Student: A tryptophan sits in a loop of glutaredoxin, flanked by an asparagine and a proline. What does an antibody Fv need to grip the surface around it?

The target sequence is: MTEQARDTEALIRDQIAKHPVLLYMKGTPQFPQCGFSARAVEALSQIGRPFAYVNILENPDIRATLPKIANWPTFPQLWVNGELIGGSDIMLEMFQNGELKPLVEQYSAAPEA

The starting heavy and light chains are: VH: QVQLQESGPGLVKPSETLSLTCTVSGFSVSGNVWHWVRQAPGKGLEWLGVIGGPDDAIYNTPFTSRLTISVDTSKNQFSLKLSSVTAADTAVYYCARLGALSKFHWGQGTLVTVSS VL: EIVLTQSPDFQSVTPKEKVTITCRASQSIDRYLHWYQQKPDQSPKLLIKHASTLASGIPSRFSGSGSGTDFTLTINSLEAEDAATYYCQQQYNLPITFGQGTKLEIK

Predicted starting complex, target first:
Amino acid sequence: MTEQARDTEALIRDQIAKHPVLLYMKGTPQFPQCGFSARAVEALSQIGRPFAYVNILENPDIRATLPKIANWPTFPQLWVNGELIGGSDIMLEMFQNGELKPLVEQYSAAPEA
Amino acid sequence: QVQLQESGPGLVKPSETLSLTCTVSGFSVSGNVWHWVRQAPGKGLEWLGVIGGPDDAIYNTPFTSRLTISVDTSKNQFSLKLSSVTAADTAVYYCARLGALSKFHWGQGTLVTVSS
Amino acid sequence: EIVLTQSPDFQSVTPKEKVTITCRASQSIDRYLHWYQQKPDQSPKLLIKHASTLASGIPSRFSGSGSGTDFTLTINSLEAEDAATYYCQQQYNLPITFGQGTKLEIK
């Protein structure tokens, strides 16, 4: 069967545009599959704002394509308002310096009480 | 503060291998993303490649057969090797970190001259 | 690869005048274009990121505009210290590419 391959670059560009806070990671926020992804999720979860994610282990085309789009060959990757923030070490640095929380809060509304 | 310092021989003979090291201060080389860019005298900037982890290098297409970028975590360094050099490879070589918010943090640059 | 073409290649300008430099991309790069200033024997210095966002510590006389394929860097009142070469750079897709540069000199 000829399956029309999805245009992975267009998909990634659409994901980045549609989701104000988006984490590309190995695994899921509930079950991270590597230490770098676990640290990224921990930092974001402590902020307490909703974020979208993509599990690149279940999306091998995204895993192969995103590094070229991002100019960033590793995972995780945090994207906010269409801009790459960085990987786990940058996220932790910004979290510890108090920079990550206001950036995330600017683009992600507080959950309903 | 991030500090990046390129080092290596300033003169390389044609057909030999150009080898440069970037020493990183203020950040661990692990968990970060590192670029090499060069600029021939009087010319524009040319991106060479990027590395994140030991096996996560991406090279600019003209250089895929000649260029190796690597990381040495014990010395907190990353490096560039460019084989089979010619006079066209004479340039100032910059190492750079791609930081938060898409900002490059550049090293000082080091001139490498390819000459007999 | 994405080709960036700057115009002009060179401009000799009087202090206090407005300067515009253009950058045209060979395909749409959305807003993922940056502007750098480079003085002799120095590494490039970021002026504008993502087409229009002024980098920290850069004077407000610098501004950027555009999206898609056509971008402009503006210096609204040129200072003597602004004599330099200016590059546009895209971060839309690898390979990262730069424009050929625009050299500004003071008359």

Tutor: The structures and binding outcomes we discuss all come from computation, and none is a measurement. Numbering runs sequentially along each chain, not by an antibody scheme.

Student: Heavy G52, in CDR-H2, just grazes target P73 and T74. Is the G52S mutant worth synthesizing for tighter binding?

Tutor: No, it is predicted to bind worse than the start, which remains the running best. The mutant cannot be placed reliably on the target, so I can only infer that this spot needs glycine's small size or backbone freedom.

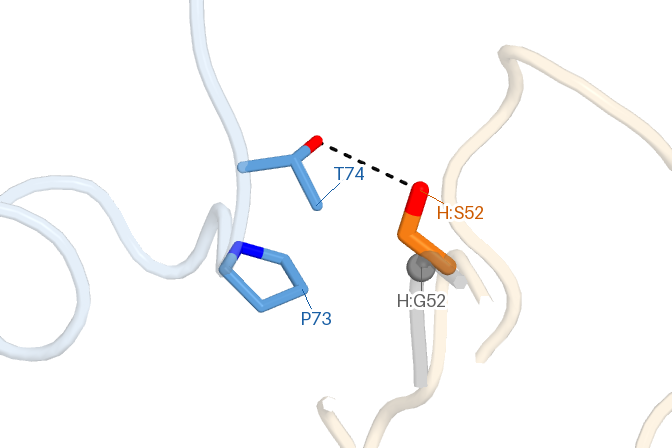
Heavy G52S beside target P73 and T74, with the old side chain in gray, the new one in orange and target residues in blue. In every panel, a dashed line is a polar contact in that particular model; some don't hold up in repeat predictions, and the text doesn't count them.

Student: Heavy S30, in CDR-H1, brushes target D89. What verdict would you give S30R?

Tutor: Neutral; predicted binding is flat. Arginine only skims target F36 and D89, and light N93 loses its hydrogen bond to target E9. A positive charge near an aspartate does not guarantee a salt bridge.

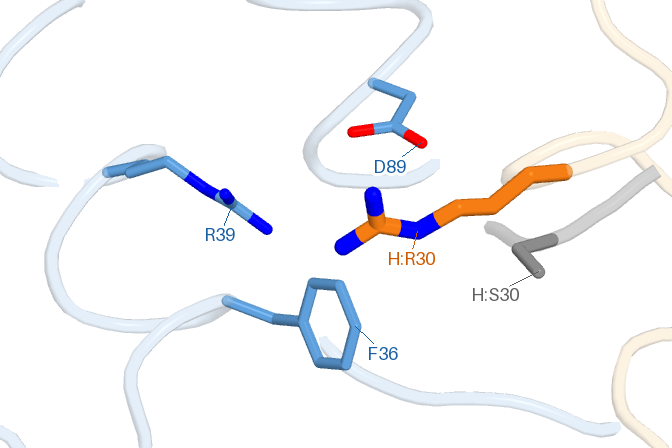
Heavy S30R with target F36, R39 and D89.

Student: Light Y92, in CDR-L3, rests against target R13 and hydrogen-bonds to it through its own backbone. Does Y92F make the antibody stickier?

Tutor: No, about equally sticky in the model. Phenylalanine keeps those interactions, although heavy R97 comes off target I90. The tyrosine's hydroxyl appears dispensable.

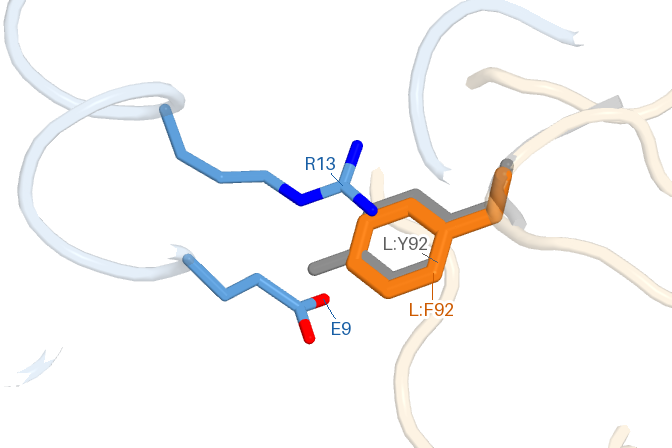
Light Y92F with target E9 and R13.

Student: Heavy D56, in CDR-H2, leans on target T74. Does D56P make the association less stable?

Tutor: Yes, it is predicted to become less stable, and no dependable bound arrangement emerges. Proline restricts the backbone and removes its amide hydrogen, which may distort this loop.

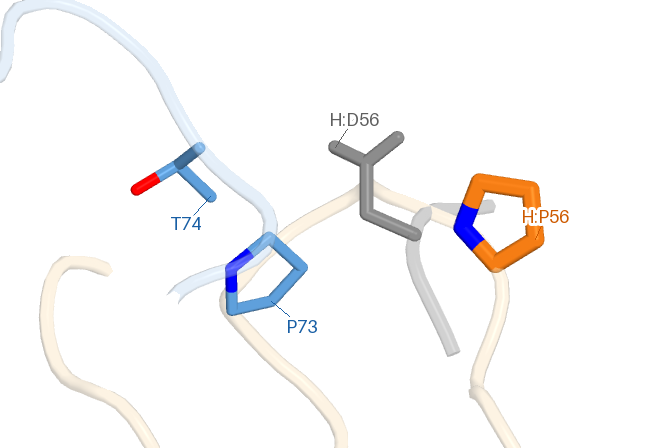
Heavy D56P with target P73 and T74.

Student: Light R31, in CDR-L1, hydrogen-bonds to the backbone of target N81. Would R31G be worth making?

Tutor: No, it is expected to bind far worse. The geometry is too uncertain to read contacts from, but glycine removes the side chain that reaches the target and may also loosen the loop.

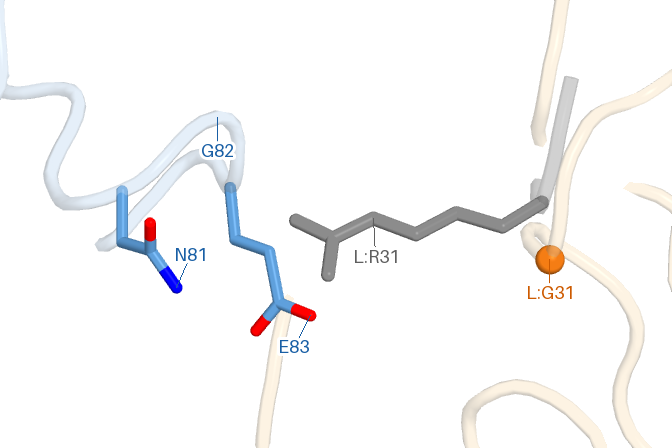
Light R31G with target N81, G82 and E83.

Student: Light K49, a framework residue, forms a salt bridge with target E83. What is your verdict on K49Y?

Tutor: Favourable; predicted binding goes up, and this mutant becomes the running best. The tyrosine itself makes no lasting contact with the target. However, heavy L101 trades its packing on target E83 for backbone-to-backbone hydrogen bonds with the target's strand at L84 and I85, and heavy D56 settles against target P73. The benefit seems indirect, perhaps from a better seating of CDR-H3.

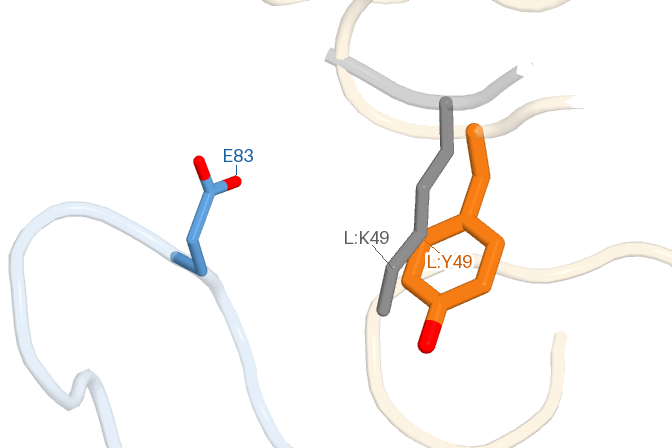
Light K49Y with target E83.

Student: Heavy L98, in CDR-H3, nestles against target N71 and W72. Does adding L98Y make the running best stickier?

Tutor: No, far less sticky by prediction, with no trustworthy picture of the complex. Leucine probably fits closely against the tryptophan's loop, leaving little room for a longer, rigid ring with a polar tip.

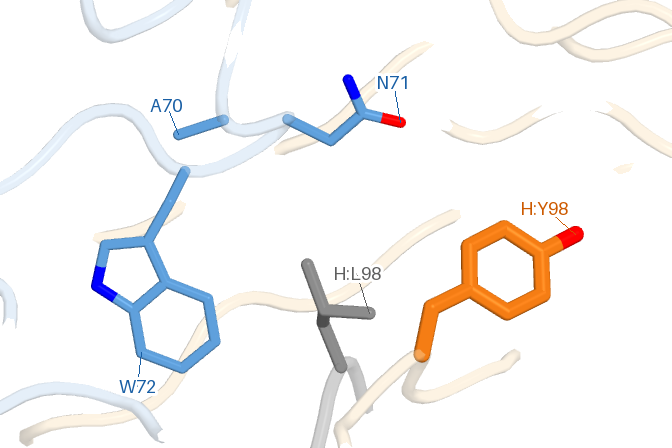
Heavy L98Y with target A70, N71 and W72.

Student: Heavy K103, also in CDR-H3, has no consistent contact with the target. Does K103I destabilize the association?

Tutor: No, computed stability is about the same, so lysine stays. Isoleucine does not engage the target either. Heavy L101 loses its backbone hydrogen bond and packing with target I85, apparently at little cost.

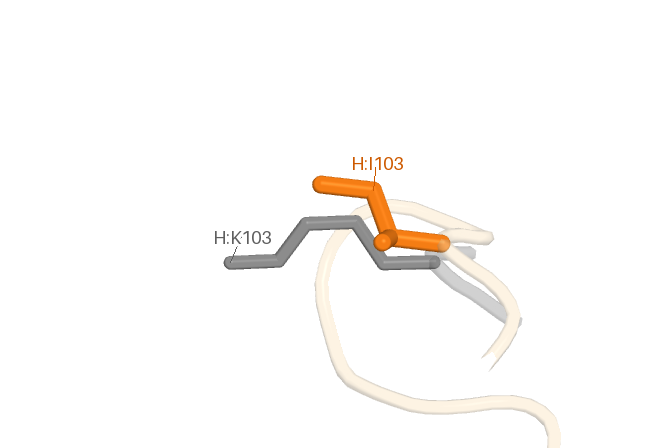
Heavy K103I, with no target residue near enough to be drawn.

Student: Light Y32, in CDR-L1, hydrogen-bonds to the backbone of target G82. Should I synthesize Y32L if I want tighter binding?

Tutor: No, the prediction is much weaker binding, without a settled placement. Leucine's side chain cannot make that hydrogen bond and lacks the flat ring. Either loss could be responsible.

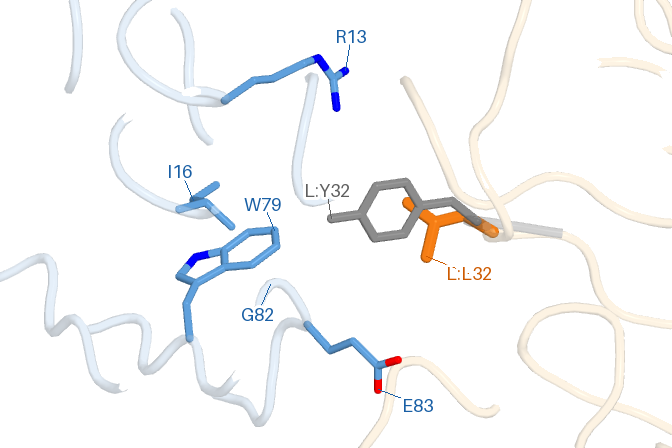
Light Y32L with target R13, I16, W79, G82 and E83.

Student: Light Q91, in CDR-L3, lies against target N71 and hydrogen-bonds to it. How do you judge Q91Y?

Tutor: Very favourable; predicted binding rises sharply, and it joins light K49Y in the running best. Tyrosine hydrogen-bonds to target E83, while its backbone bonds to target N71. Heavy L101 regains its packing on target E83 and loses its backbone bond with I85. The longer side chain probably helps by carrying a hydrogen-bond donor to the target's acidic strand residue.

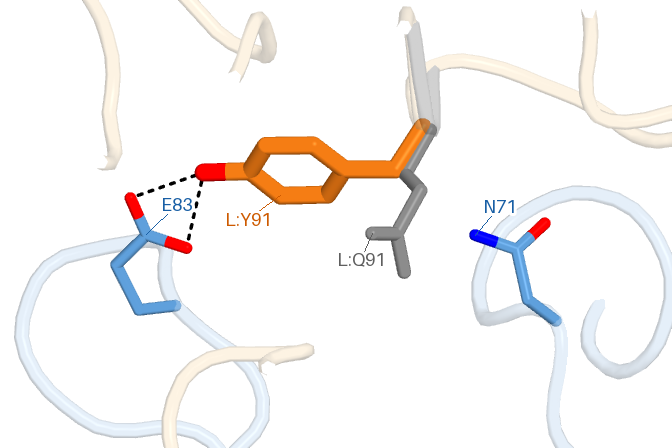
Light Q91Y with target N71 and E83.

Student: Back at light Y92, with its packing and backbone hydrogen bond to target R13, does Y92E make the antibody stickier?

Tutor: No, it is modelled as far less sticky, and its position on the target is unresolved. Glutamate might look like a partner for arginine, but since phenylalanine is tolerated, I infer that target R13 favours an aromatic face to lie against.

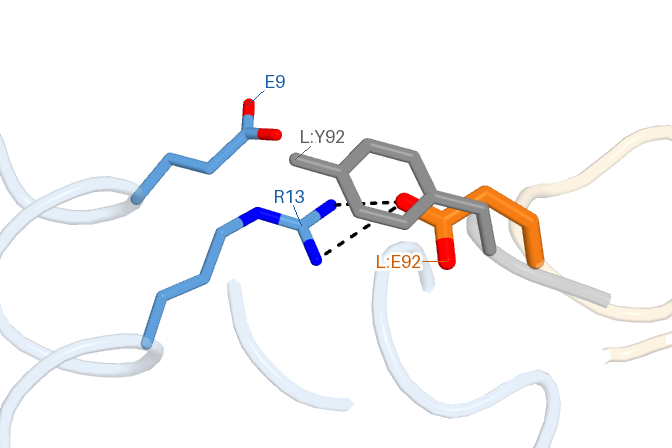
Light Y92E with target E9 and R13.

Student: Next door, light N93 hydrogen-bonds to target E9 and R13. Does N93Y make the association less stable?

Tutor: No, it is predicted to become more stable, and the replacement is carried into the running best. Tyrosine gives up those hydrogen bonds and lies against the target's helical residues E9, K68 and I69. Heavy H35 now touches target N71, while light Y91 loses its backbone bond to that residue. Broader packing plausibly outweighs polar bonds that must compete with water.

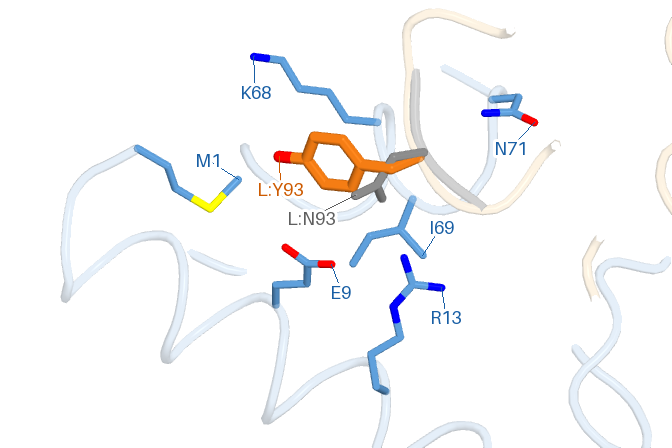
Light N93Y with target M1, E9, R13, K68, I69 and N71.

Student: Light Y92 still has the same hold on target R13. Is the Y92R mutant worth synthesizing?

Tutor: No, it is expected to bind far worse, and there is no reliable structure to inspect. Repulsion from target R13 may contribute, but both charges fare badly here, so loss of the aromatic ring is the simpler explanation.

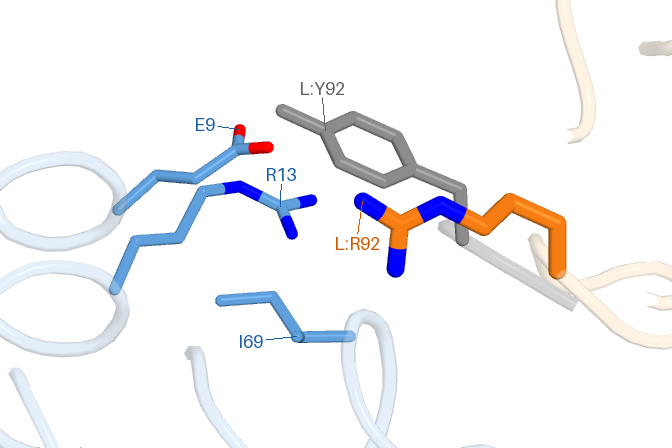
Light Y92R with target E9, R13 and I69.

Student: Heavy G99, in CDR-H3, makes glancing contact with target I85 and I90. What verdict does G99A get?

Tutor: Neutral; computed binding is flat, and glycine stays. Alanine meets the same residues just as lightly. Its methyl group seems to fit without burying much more hydrophobic surface.

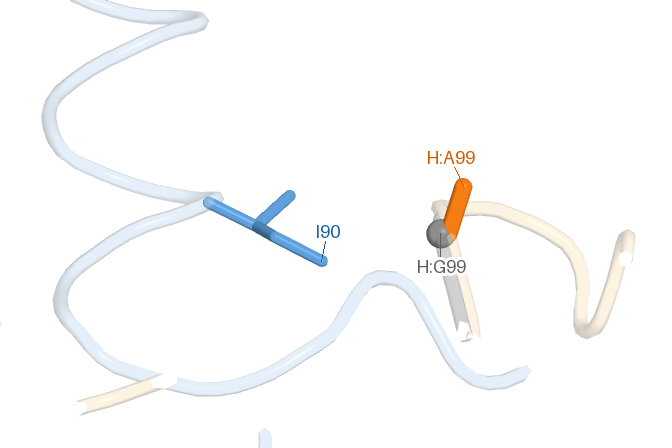
Heavy G99A with target I90.

Student: Heavy D56 now rests on target P73. Does D56V make the antibody stickier?

Tutor: No, it is predicted to be about equally sticky, so aspartate stays. Valine touches target T74 as well as P73, to no evident benefit. The charge therefore seems unnecessary, which suggests that proline's trouble lies in the backbone, although that mutant is built on an earlier design.

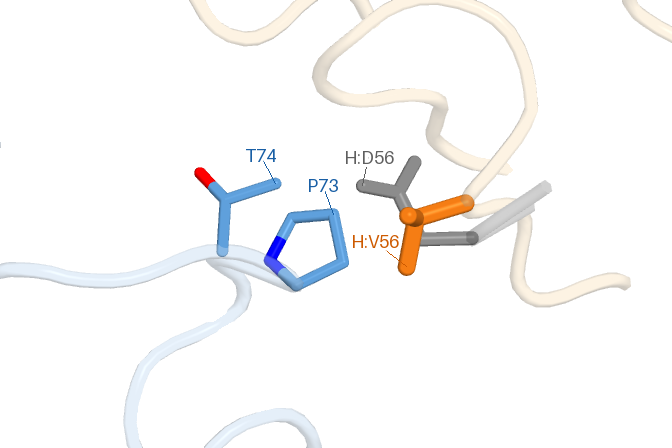
Heavy D56V with target P73 and T74.

Student: Which design comes out best overall?

Tutor: The one carrying light K49Y, Q91Y and N93Y, with the heavy chain unchanged. It is predicted to bind far better than the start, and its interface is modelled with confidence.

Its sequences are: VH: QVQLQESGPGLVKPSETLSLTCTVSGFSVSGNVWHWVRQAPGKGLEWLGVIGGPDDAIYNTPFTSRLTISVDTSKNQFSLKLSSVTAADTAVYYCARLGALSKFHWGQGTLVTVSS VL: EIVLTQSPDFQSVTPKEKVTITCRASQSIDRYLHWYQQKPDQSPKLLIYHASTLASGIPSRFSGSGSGTDFTLTINSLEAEDAATYYCQQYYYLPITFGQGTKLEIK

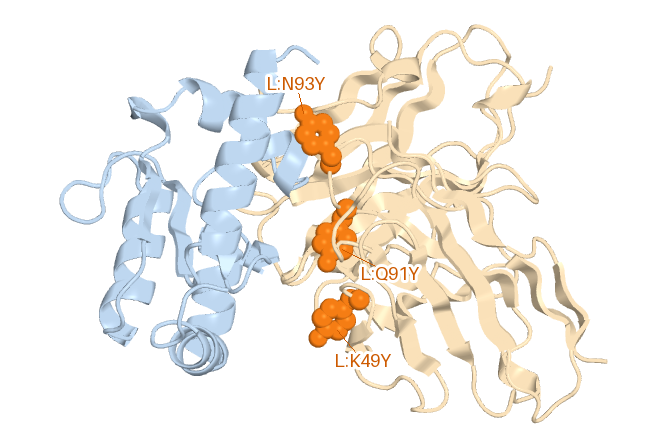
The final complex, with the target in pale blue, the antibody in pale orange and the side chains that differ from the start as orange spheres.

Student: So what does this target want from a binder?

Tutor: The predictions favour compact, mostly hydrophobic side chains around the target's N71, W72 and P73 loop, supplied by heavy V33, H35, V50 and L98 and light L94 and I96. Along the target's G82 to I85 stretch, they favour hydrogen-bonding rings at light Y32, H50 and Y91, together with packing from heavy A100 and backbone pairing from heavy L101. Tyrosine at light 49 appears to help indirectly.

Against the target's helices, they favour an aromatic ring at light 92 for R13, and tyrosine at light 93 across E9, K68 and I69. Heavy F27 and R97 meet target E93 through packing and a salt bridge, and heavy N32 hydrogen-bonds to target D89, though no mutant tests these heavy positions.

The predictions argue against a charge at light 92, tyrosine's bulk at heavy 98, serine at heavy 52 and proline at heavy 56. They also disfavour leucine at light 32 and glycine at light 31, even though light R31 is not among the final contacts. The replacements at heavy 30, 99 and 103, where contact is faint or absent, offer no predicted gain.